# Side-chain edits in a minibinder for nuclear transport factor 2

The target was nuclear transport factor 2 from Cyanophyceae.

Target sequence: MTTTTYQTPILPDLTVPVVMGYFRSLNAGDCPQTAQYFAPYGELHPPFQGGIVGVEAIEAYLEAEAQSLTCFPEQATVQTAGDGCQLVQVRGHVKTPHFSVPVAWTFNLNSQSQIERVEIRLLASPEQLLELQQFG

Starting binder sequence: SREIERLLREIKEILRQIKENLGVPVNPDEVVDLIREDADYTARKKGERVAVRFLREVIRMLREILGNPGRKVTVRQISMEILGIFADVVANN

Folding the sequences together gives this model.
């Protein structure tokens, strides 16, 4: 059996277990586990499109669209409301064998630490986008 | 510029129609933000005339999608087409 050569990235300064778990499972290619971190009607919002709603739809999306990517969260801020809900804003980059693009994630967590919504935004400059097309 | 803003408004309206008439789940505001940044870059590096050419090529492509509803495009395909047009216009001018 051939194992992948990718290692799970070390997640610096992330103190929110569900967000750490999300990135760890996603980078390991475990789409069922990644989807299970979402609330039952939780939403995944990829760049440039509307939300994908629900665990089954999210798992299917991750299988189809996210398997060639490795996420490298680098910085996070956490705001906790009085009811225990959290806003976690993560910045980092996403890498394939050919390129790297800066990304921001915004996680909205419910009081049970399930993902109600994660929004993904590309932070790439036009110069970086041109580099992606050349080597893509 | 007035021409760039006019073309961006036209692009936003076409994206709205693609979303509503073809059921493609595109976010028009996010796509227009991408296109605006690319147009502003093109204007700085290659001049406003080249930026207008970029925007007109995007409009042509989006109108082709809107006029061919059986083609069934995805949001990823739309964003990749825009980036391709951007790269071609910058590289060839």
């Amino acid at each position: 059996m051939t194992t992948t050569t990718y290692q799970t990235p070390i997640l610096p300064d992330l103190t929110v277990p569900v967000v750490m778990g999300y990135f760890r499972s996603l980078n390991a290619g475990d789409c069922p586990q990644t989807a299970q971190y979402f609330a039952p009607y939780g939403e995944l919002h990829p760049p440039f499109q509307g939300g994908i709603v629900g665990v089954e739809a999210i798992e299917a999306y991750l299988e189809a669209e996210a398997q060639s990517l490795t996420c490298f969260p680098e910085q996070a801020t956490v705001q906790t409301a009085g009811d225990g809900c959290q806003l976690v804003q993560v910045r980092g980059h996403v890498k394939t064998p050919h390129f790297s693009v800066p990304v921001a994630w915004t996680f909205n967590l419910n009081s049970q630490s399930q993902i109600e919504r994660v929004e993904i935004r590309l932070l790439a400059s036009p110069e970086q986008l041109l580099e992606l097309q050349q080597f893509g | 510029s007035r021409e760039i803003e006019r073309l961006l408004r036209e692009i936003k309206e076409i994206l709205r129609q693609i979303k509503e008439n073809l059921g493609v789940p595109v976010n028009p505001d996010e796509v227009v933000d991408l296109i605006r940044e690319d147009a502003d870059y093109t204007a700085r590096k290659k001049g406003e005339r080249v930026a207008v050419r970029f925007l007109r090529e995007v409009i042509r492509m989006l109108r082709e999608i809107l006029g061919n509803p059986g083609r069934k495009v995805t949001v990823r395909q739309i964003s990749m087409e825009i980036l391709g047009i951007f790269a071609d216009v910058v590289a060839n001018n």

All structures, and every verdict on whether an edit helped binding, were computed rather than measured.

## Round 1

The binder received leucine in place of Phe86, a helix 4 residue that rested against the target's Pro126 and Leu130. By the model, this variant was less likely to bind, so the starting sequence remained the working design. No reliable placement emerged, but leucine may have been too small to span both target residues.

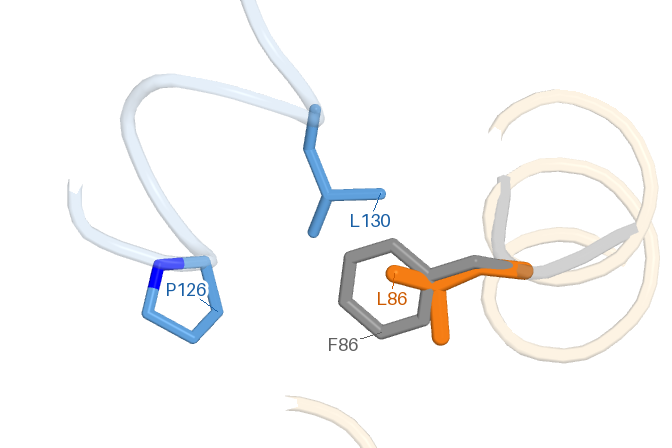
Leucine (orange) in place of binder Phe86 (gray), overlaid on the earlier pose, with target Pro126 and Leu130 in blue. Dashes in these pictures mark polar contacts in a single prediction; only those that persist from model to model count as bonds in the text.

## Round 2

Phenylalanine went in place of Val31, which met the target's Phe48 from binder helix 2. The model judged binding less likely. The new contacts were uncertain, though a second ring could have crowded the space around Phe48.

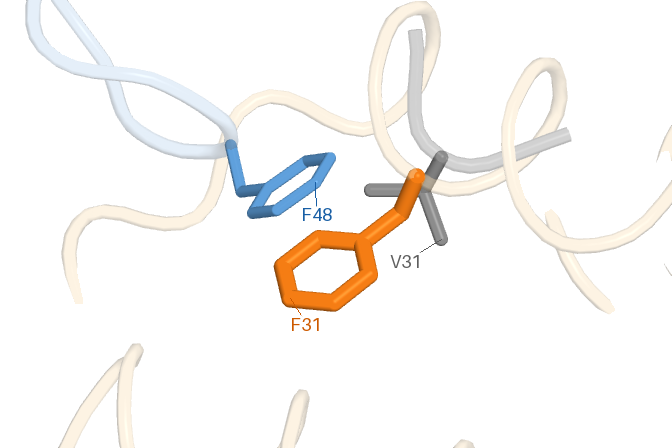
Phenylalanine in place of binder Val31, beside target Phe48.

## Round 3

A binder loop took lysine in place of Pro25, whose backbone hydrogen-bonded to that of the target's Gly50. The predicted chance of binding fell. The model did not settle on an arrangement; losing proline's rigidity was one possible cause.

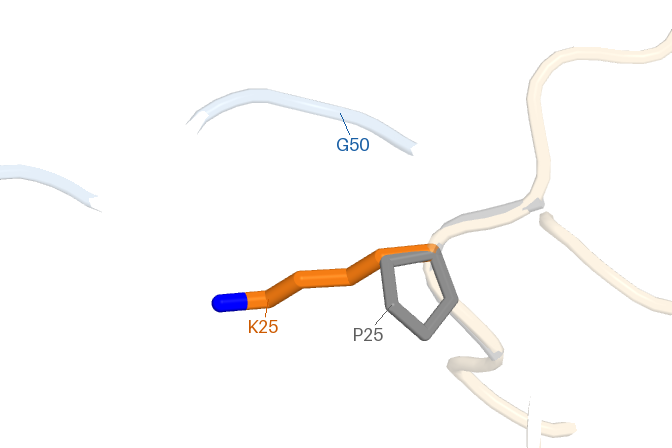
Lysine in place of binder Pro25, overlaid on the earlier pose near target Gly50.

## Round 4

Tyrosine was tried in place of the binder's Pro25, the backbone partner of target Gly50. This variant was far less likely to bind, by the model. It could not be positioned reliably, and a bulky ring may have suited the loop even less than lysine's flexible chain.

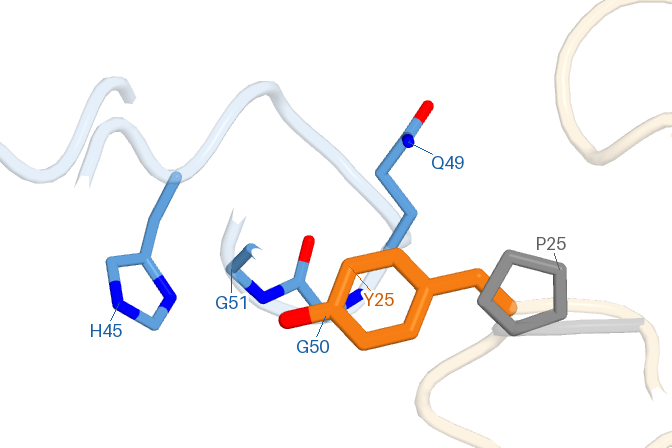
Tyrosine in place of binder Pro25, overlaid on the earlier pose near target His45, Gln49, Gly50 and Gly51.

## Round 5

Serine went in place of Pro25, again opposite the target's Gly50. The model rated the variant less likely to bind and gave no dependable contacts. Since serine is small, bulk alone seemed unable to explain the losses at this position.

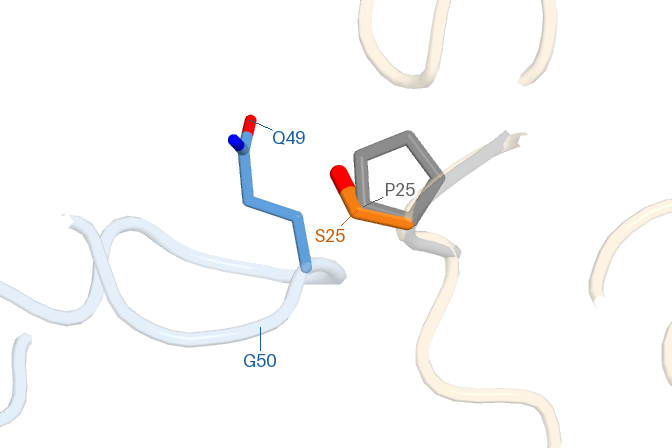
Serine in place of binder Pro25, overlaid on the earlier pose near target Gln49 and Gly50.

## Round 6

The binder took leucine in place of Glu37 in helix 2 and isoleucine in place of Leu83 in helix 4. Glu37 had grazed the target's Ala124 and Pro126, while Leu83 lay against its Leu129. Binding became more likely in the model, and this became the working design.

Leu37 now rested on target Pro126, and Ile83 kept the contact with target Leu129. Better nonpolar packing was a plausible reason, but neither edit could be credited separately.

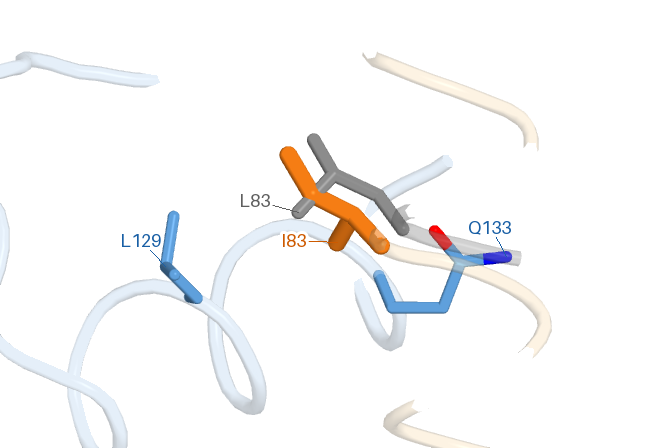
Isoleucine in place of binder Leu83, with target Leu129 and Gln133.

## Round 7

Binder helix 2 received leucine in place of Asp38, which had only brushed the target's Pro126 and Leu129. The model found the variant more likely to bind, and the edit was kept. Leu38 settled against Pro126, probably suiting this nonpolar patch better than a carboxylate, which is costly to remove from water.

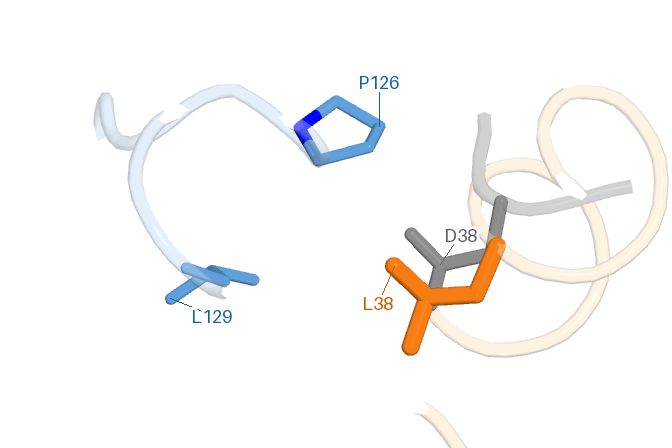
Leucine in place of binder Asp38, with target Pro126 and Leu129.

## Round 8

Glutamine went in place of the binder's Ile83, which leaned on target Leu129. Predicted binding became much less likely. Gln83 scarcely reached Leu129, suggesting that a polar amide could not replace the hydrophobic contact.

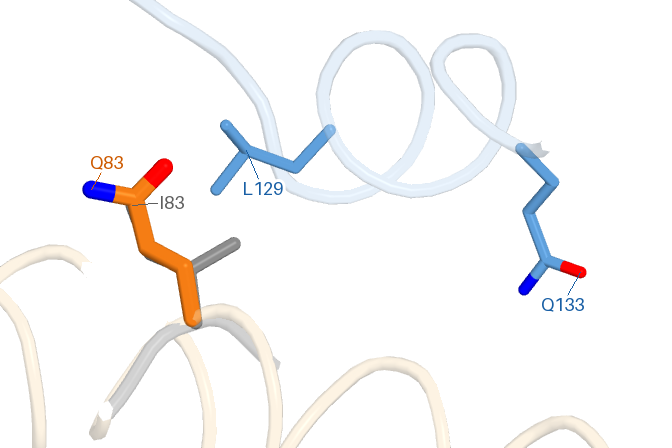
Glutamine in place of binder Ile83, with target Leu129 and Gln133.

## Round 9

The edit was lysine in place of Tyr41, which extended from binder helix 2 across the target's Pro126, Glu127 and Leu130. The modelled chance of binding dropped sharply. No trustworthy complex resulted, but a slender, charged chain presumably could not cover the same surface as the ring.

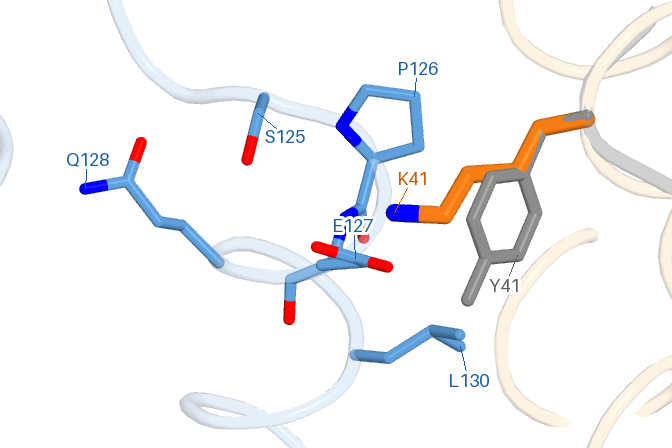
Lysine in place of binder Tyr41, overlaid on the earlier pose near target Pro126, Glu127 and Leu130.

## Round 10

Isoleucine in place of Tyr41 was paired with alanine in place of Val90, in binder helix 4. Both old residues touched the target's Leu130, and the tyrosine also met its Pro126 and Glu127. By the model, the pair made binding far less likely. The geometry was unresolved, although shrinking both side chains may have left Leu130 poorly covered.

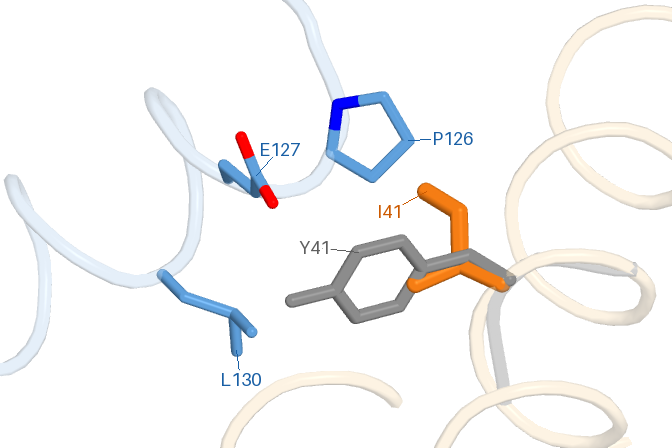
Isoleucine in place of binder Tyr41, overlaid on the earlier pose near target Pro126, Glu127 and Leu130.

## Round 11

Tyrosine in place of Pro25 was tested in the updated working design, where proline still shared a backbone hydrogen bond with target Gly50. The model rated it much less likely to bind. Tyr25 lost that bond and only skimmed the target's Gln49 and Gly50, suggesting that the ring disturbed the pairing of the loops.

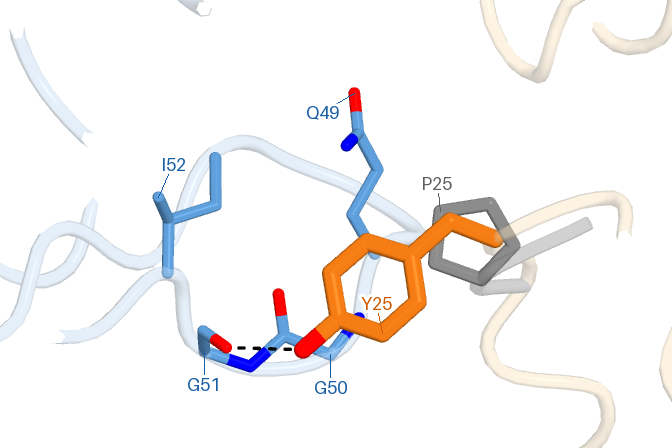
Tyrosine in place of binder Pro25, with target Gln49 through Ile52.

## Round 12

The binder took phenylalanine in place of Leu34 and histidine in place of Leu37 in helix 2, plus lysine in place of Val75 in helix 4. The old residues had touched target Phe48, target Pro126, and target Phe48 and Gln49, respectively. Binding was far less likely, according to the model. Without a credible arrangement the cause stayed open, though added bulk and charge around Phe48 could have contributed.

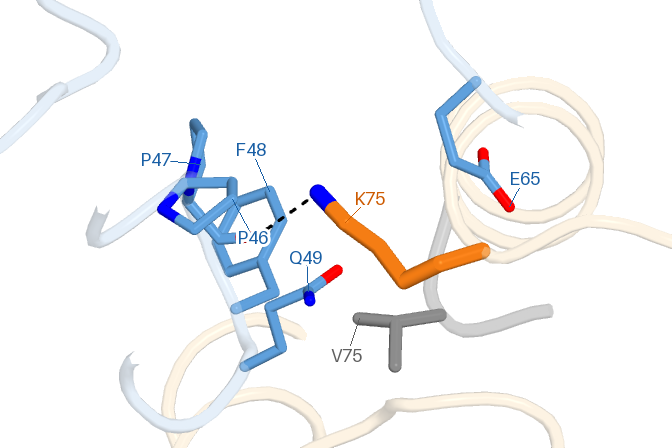
Lysine in place of binder Val75, with target Pro46 through Gln49 and Glu65.

## Round 13

Isoleucine went in place of Ser79, which touched the target's Phe48 from binder helix 4. The predicted likelihood of binding rose, and the edit joined the working design. Ile79 met the same ring, probably offering it more nonpolar surface than the small, polar serine had.

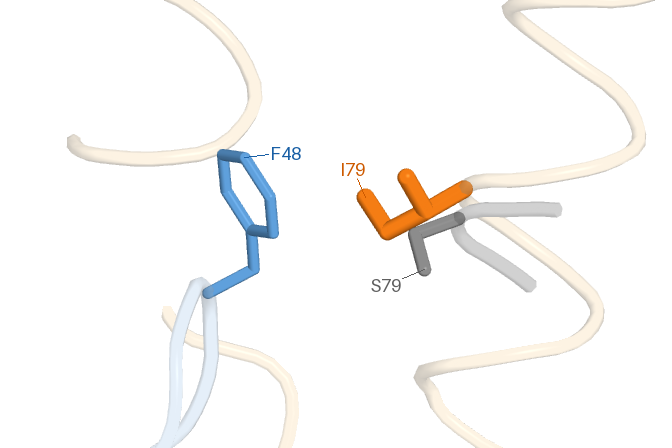
Isoleucine in place of binder Ser79, beside target Phe48.

## Round 14

This round put glutamate in place of Leu37, valine in place of Tyr41 and leucine in place of Val75. Binder Leu37 had contacted target Pro126; Tyr41, target Pro126, Glu127 and Leu130; and Val75, target Phe48 and Gln49. The model considered the result far less likely to bind.

Glu37 and Leu75 kept those partners, but Val41 reached only Pro126. Binder Pro25 gained contact with target Gln49, while binder Arg76 lost its hydrogen bond and salt bridge to target Glu65, and binder Phe86 left target Pro126. Removal of the tyrosine ring was a likely contributor, though it was not isolated.

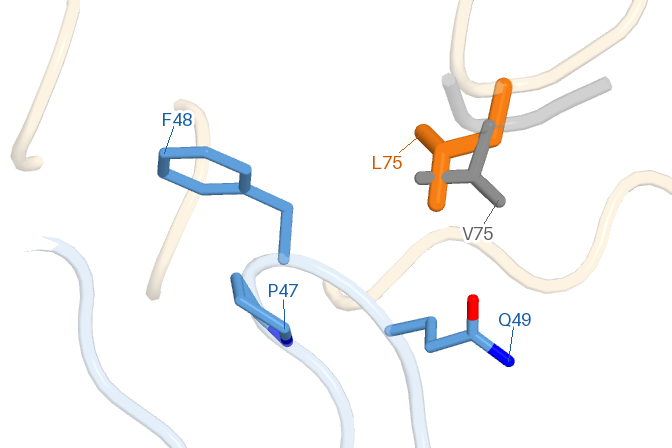
Leucine in place of binder Val75, with target Pro47, Phe48 and Gln49.

## Round 15

The binder received asparagine in place of Pro25, glutamate in place of Leu37 and, in helix 4, aspartate in place of Gly84. The proline had hydrogen-bonded to target Gly50, the leucine lay on target Pro126, and the glycine hardly met target Gln133. By the model, binding was more likely, and all three edits were carried forward.

Asn25 kept the backbone bond, added another hydrogen bond to Gly50's backbone and nestled against that residue. Glu37 still touched Pro126, and Asp84 hydrogen-bonded to Gln133. The added polar contacts plausibly explained the gain, but their shares were unknown.

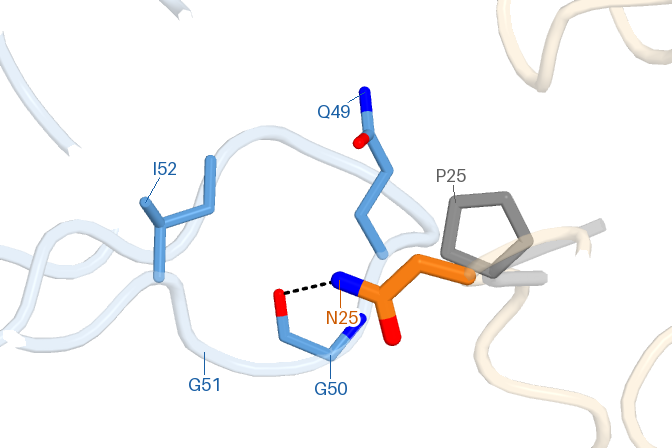
Asparagine in place of binder Pro25, with target Gln49 through Ile52.

## Round 16

Lysine in place of Asn25 accompanied valine in place of Tyr41. The binder's asparagine had held target Gly50, and its tyrosine had covered target Pro126, Glu127 and Leu130. The computed chance of binding fell steeply.

Lys25 retained only the backbone bond and Val41 only the Pro126 contact, while binder Arg76 lost its salt bridge to target Glu65. Thinner contacts at both patches probably mattered.

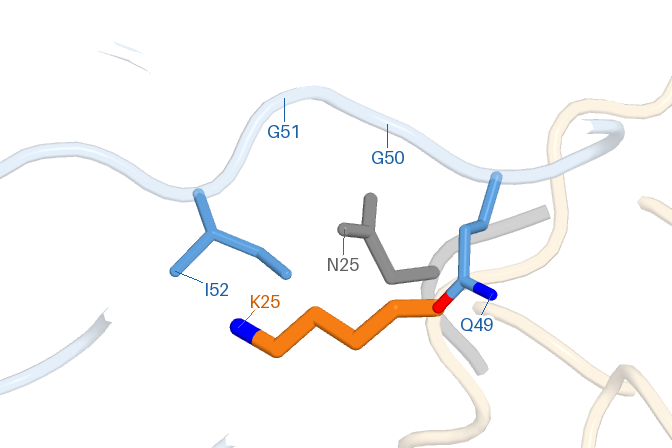
Lysine in place of binder Asn25, with target Gln49 through Ile52.

## Round 17

The edits were proline in place of Asn25, glycine in place of Asp84 and leucine in place of Phe86. The first two binder residues had hydrogen-bonded to target Gly50 and Gln133, respectively, and the third spanned target Pro126 and Leu130. This combination was less likely to bind in the model.

Pro25 kept just the backbone bond, Gly84 only grazed Gln133, and Leu86 touched Leu130 alone. Binder Val90 also lost contact with target Leu130. Any of these losses could have contributed.

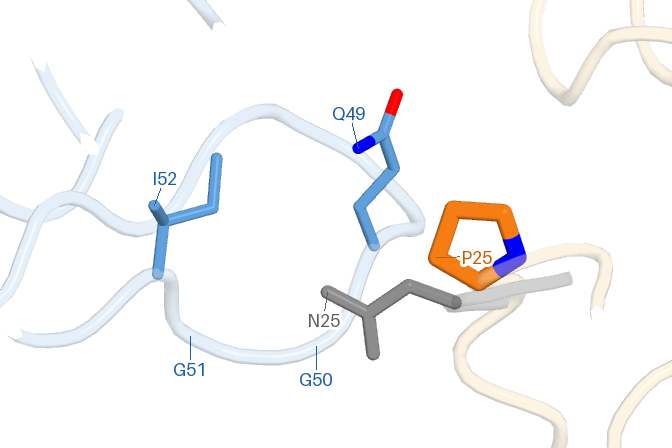
Proline in place of binder Asn25, with target Gln49 through Ile52.

## Round 18

Glutamate went in place of the binder's Tyr41, which lay over target Pro126, Glu127 and Leu130. The model judged binding less likely. Glu41 reached only Pro126, binder Val90 parted from target Leu130, and binder Arg76 lost its hydrogen bond to the backbone of target Glu65. Reduced coverage again seemed the likely cause.

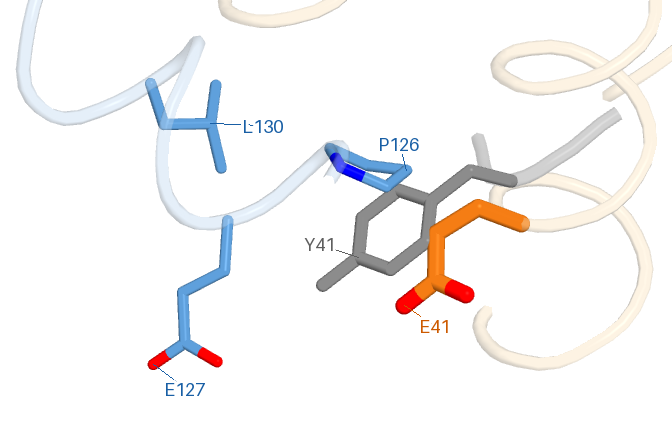
Glutamate in place of binder Tyr41, with target Pro126, Glu127 and Leu130.

## Round 19

The binder took histidine in place of Asn25, the partner of target Gly50, and glutamate in place of Ile83, which by now touched target Leu129 and Gln133. By the model, the variant was far less likely to bind.

His25 preserved the Gly50 contacts and added a hydrogen bond to the backbone of target Gly51. Glu83 touched and hydrogen-bonded to Gln133 but lost Leu129. Binder Asp84 and Arg76 also lost hydrogen bonds, to target Gln133 and Glu65. Given round 8, the polar residue at position 83 was the likelier cause, although histidine was never tested alone.

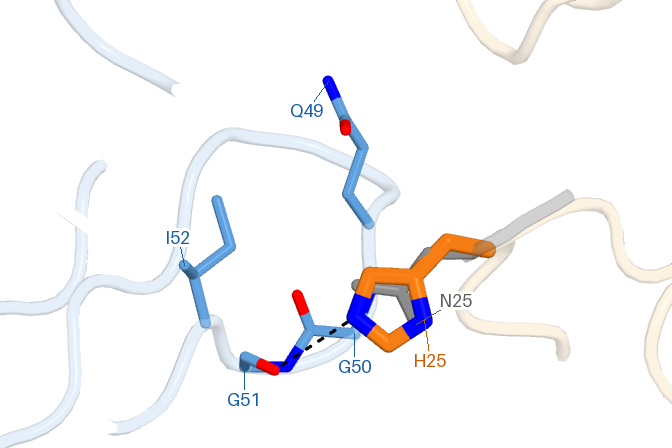
Histidine in place of binder Asn25, with target Gln49 through Ile52.

## The final design

The working design from round 15 was the best overall and, by the model, far more likely to bind than the start. It differed in carrying Asn25, Leu38, Ile79, Ile83 and Asp84, and its interface was predicted with confidence.

Final binder sequence: SREIERLLREIKEILRQIKENLGVNVNPDEVVDLIRELADYTARKKGERVAVRFLREVIRMLREILGNPGRKVTVRQIIMEIIDIFADVVANN

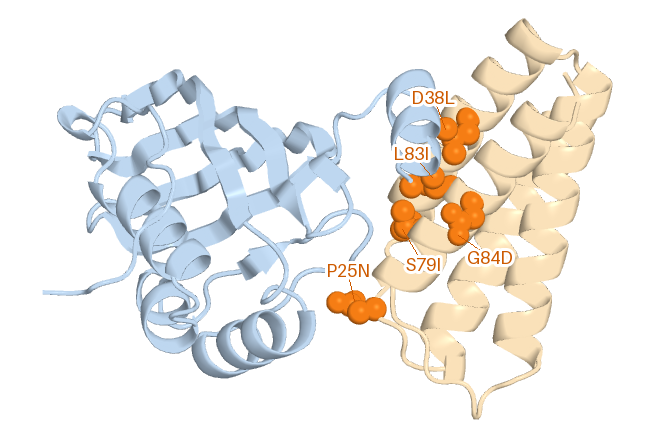
The final complex, with the target pale blue, the binder pale orange and side chains that differ from the start as orange spheres.

## What the predictions favored

The predictions favored nonpolar cover over two target patches. Around the target's loop residue Phe48, the binder supplied aliphatic Val31, Leu34, Val75 and Ile79. Along the target helix bearing Pro126, Leu129 and Leu130, it supplied the rings of Tyr41 and Phe86, supported by Leu38, Ile83 and Val90. Binder position 37 touched Pro126 as either leucine or glutamate.

Polar contacts bordered these patches. Binder Asn25, Asn27 and Glu30 hydrogen-bonded to the target's backbone at Gly50 or Phe48, Arg76 paired with target Glu65, and Asp84 with target Gln133.

In the binder, the model disfavored every tested replacement of Tyr41, a smaller side chain at 86, polar residues at 83, a ring at 31, and lysine, serine or especially tyrosine at 25. Added hydrogen bonds accompanied a predicted gain only when the hydrophobic contacts stayed intact.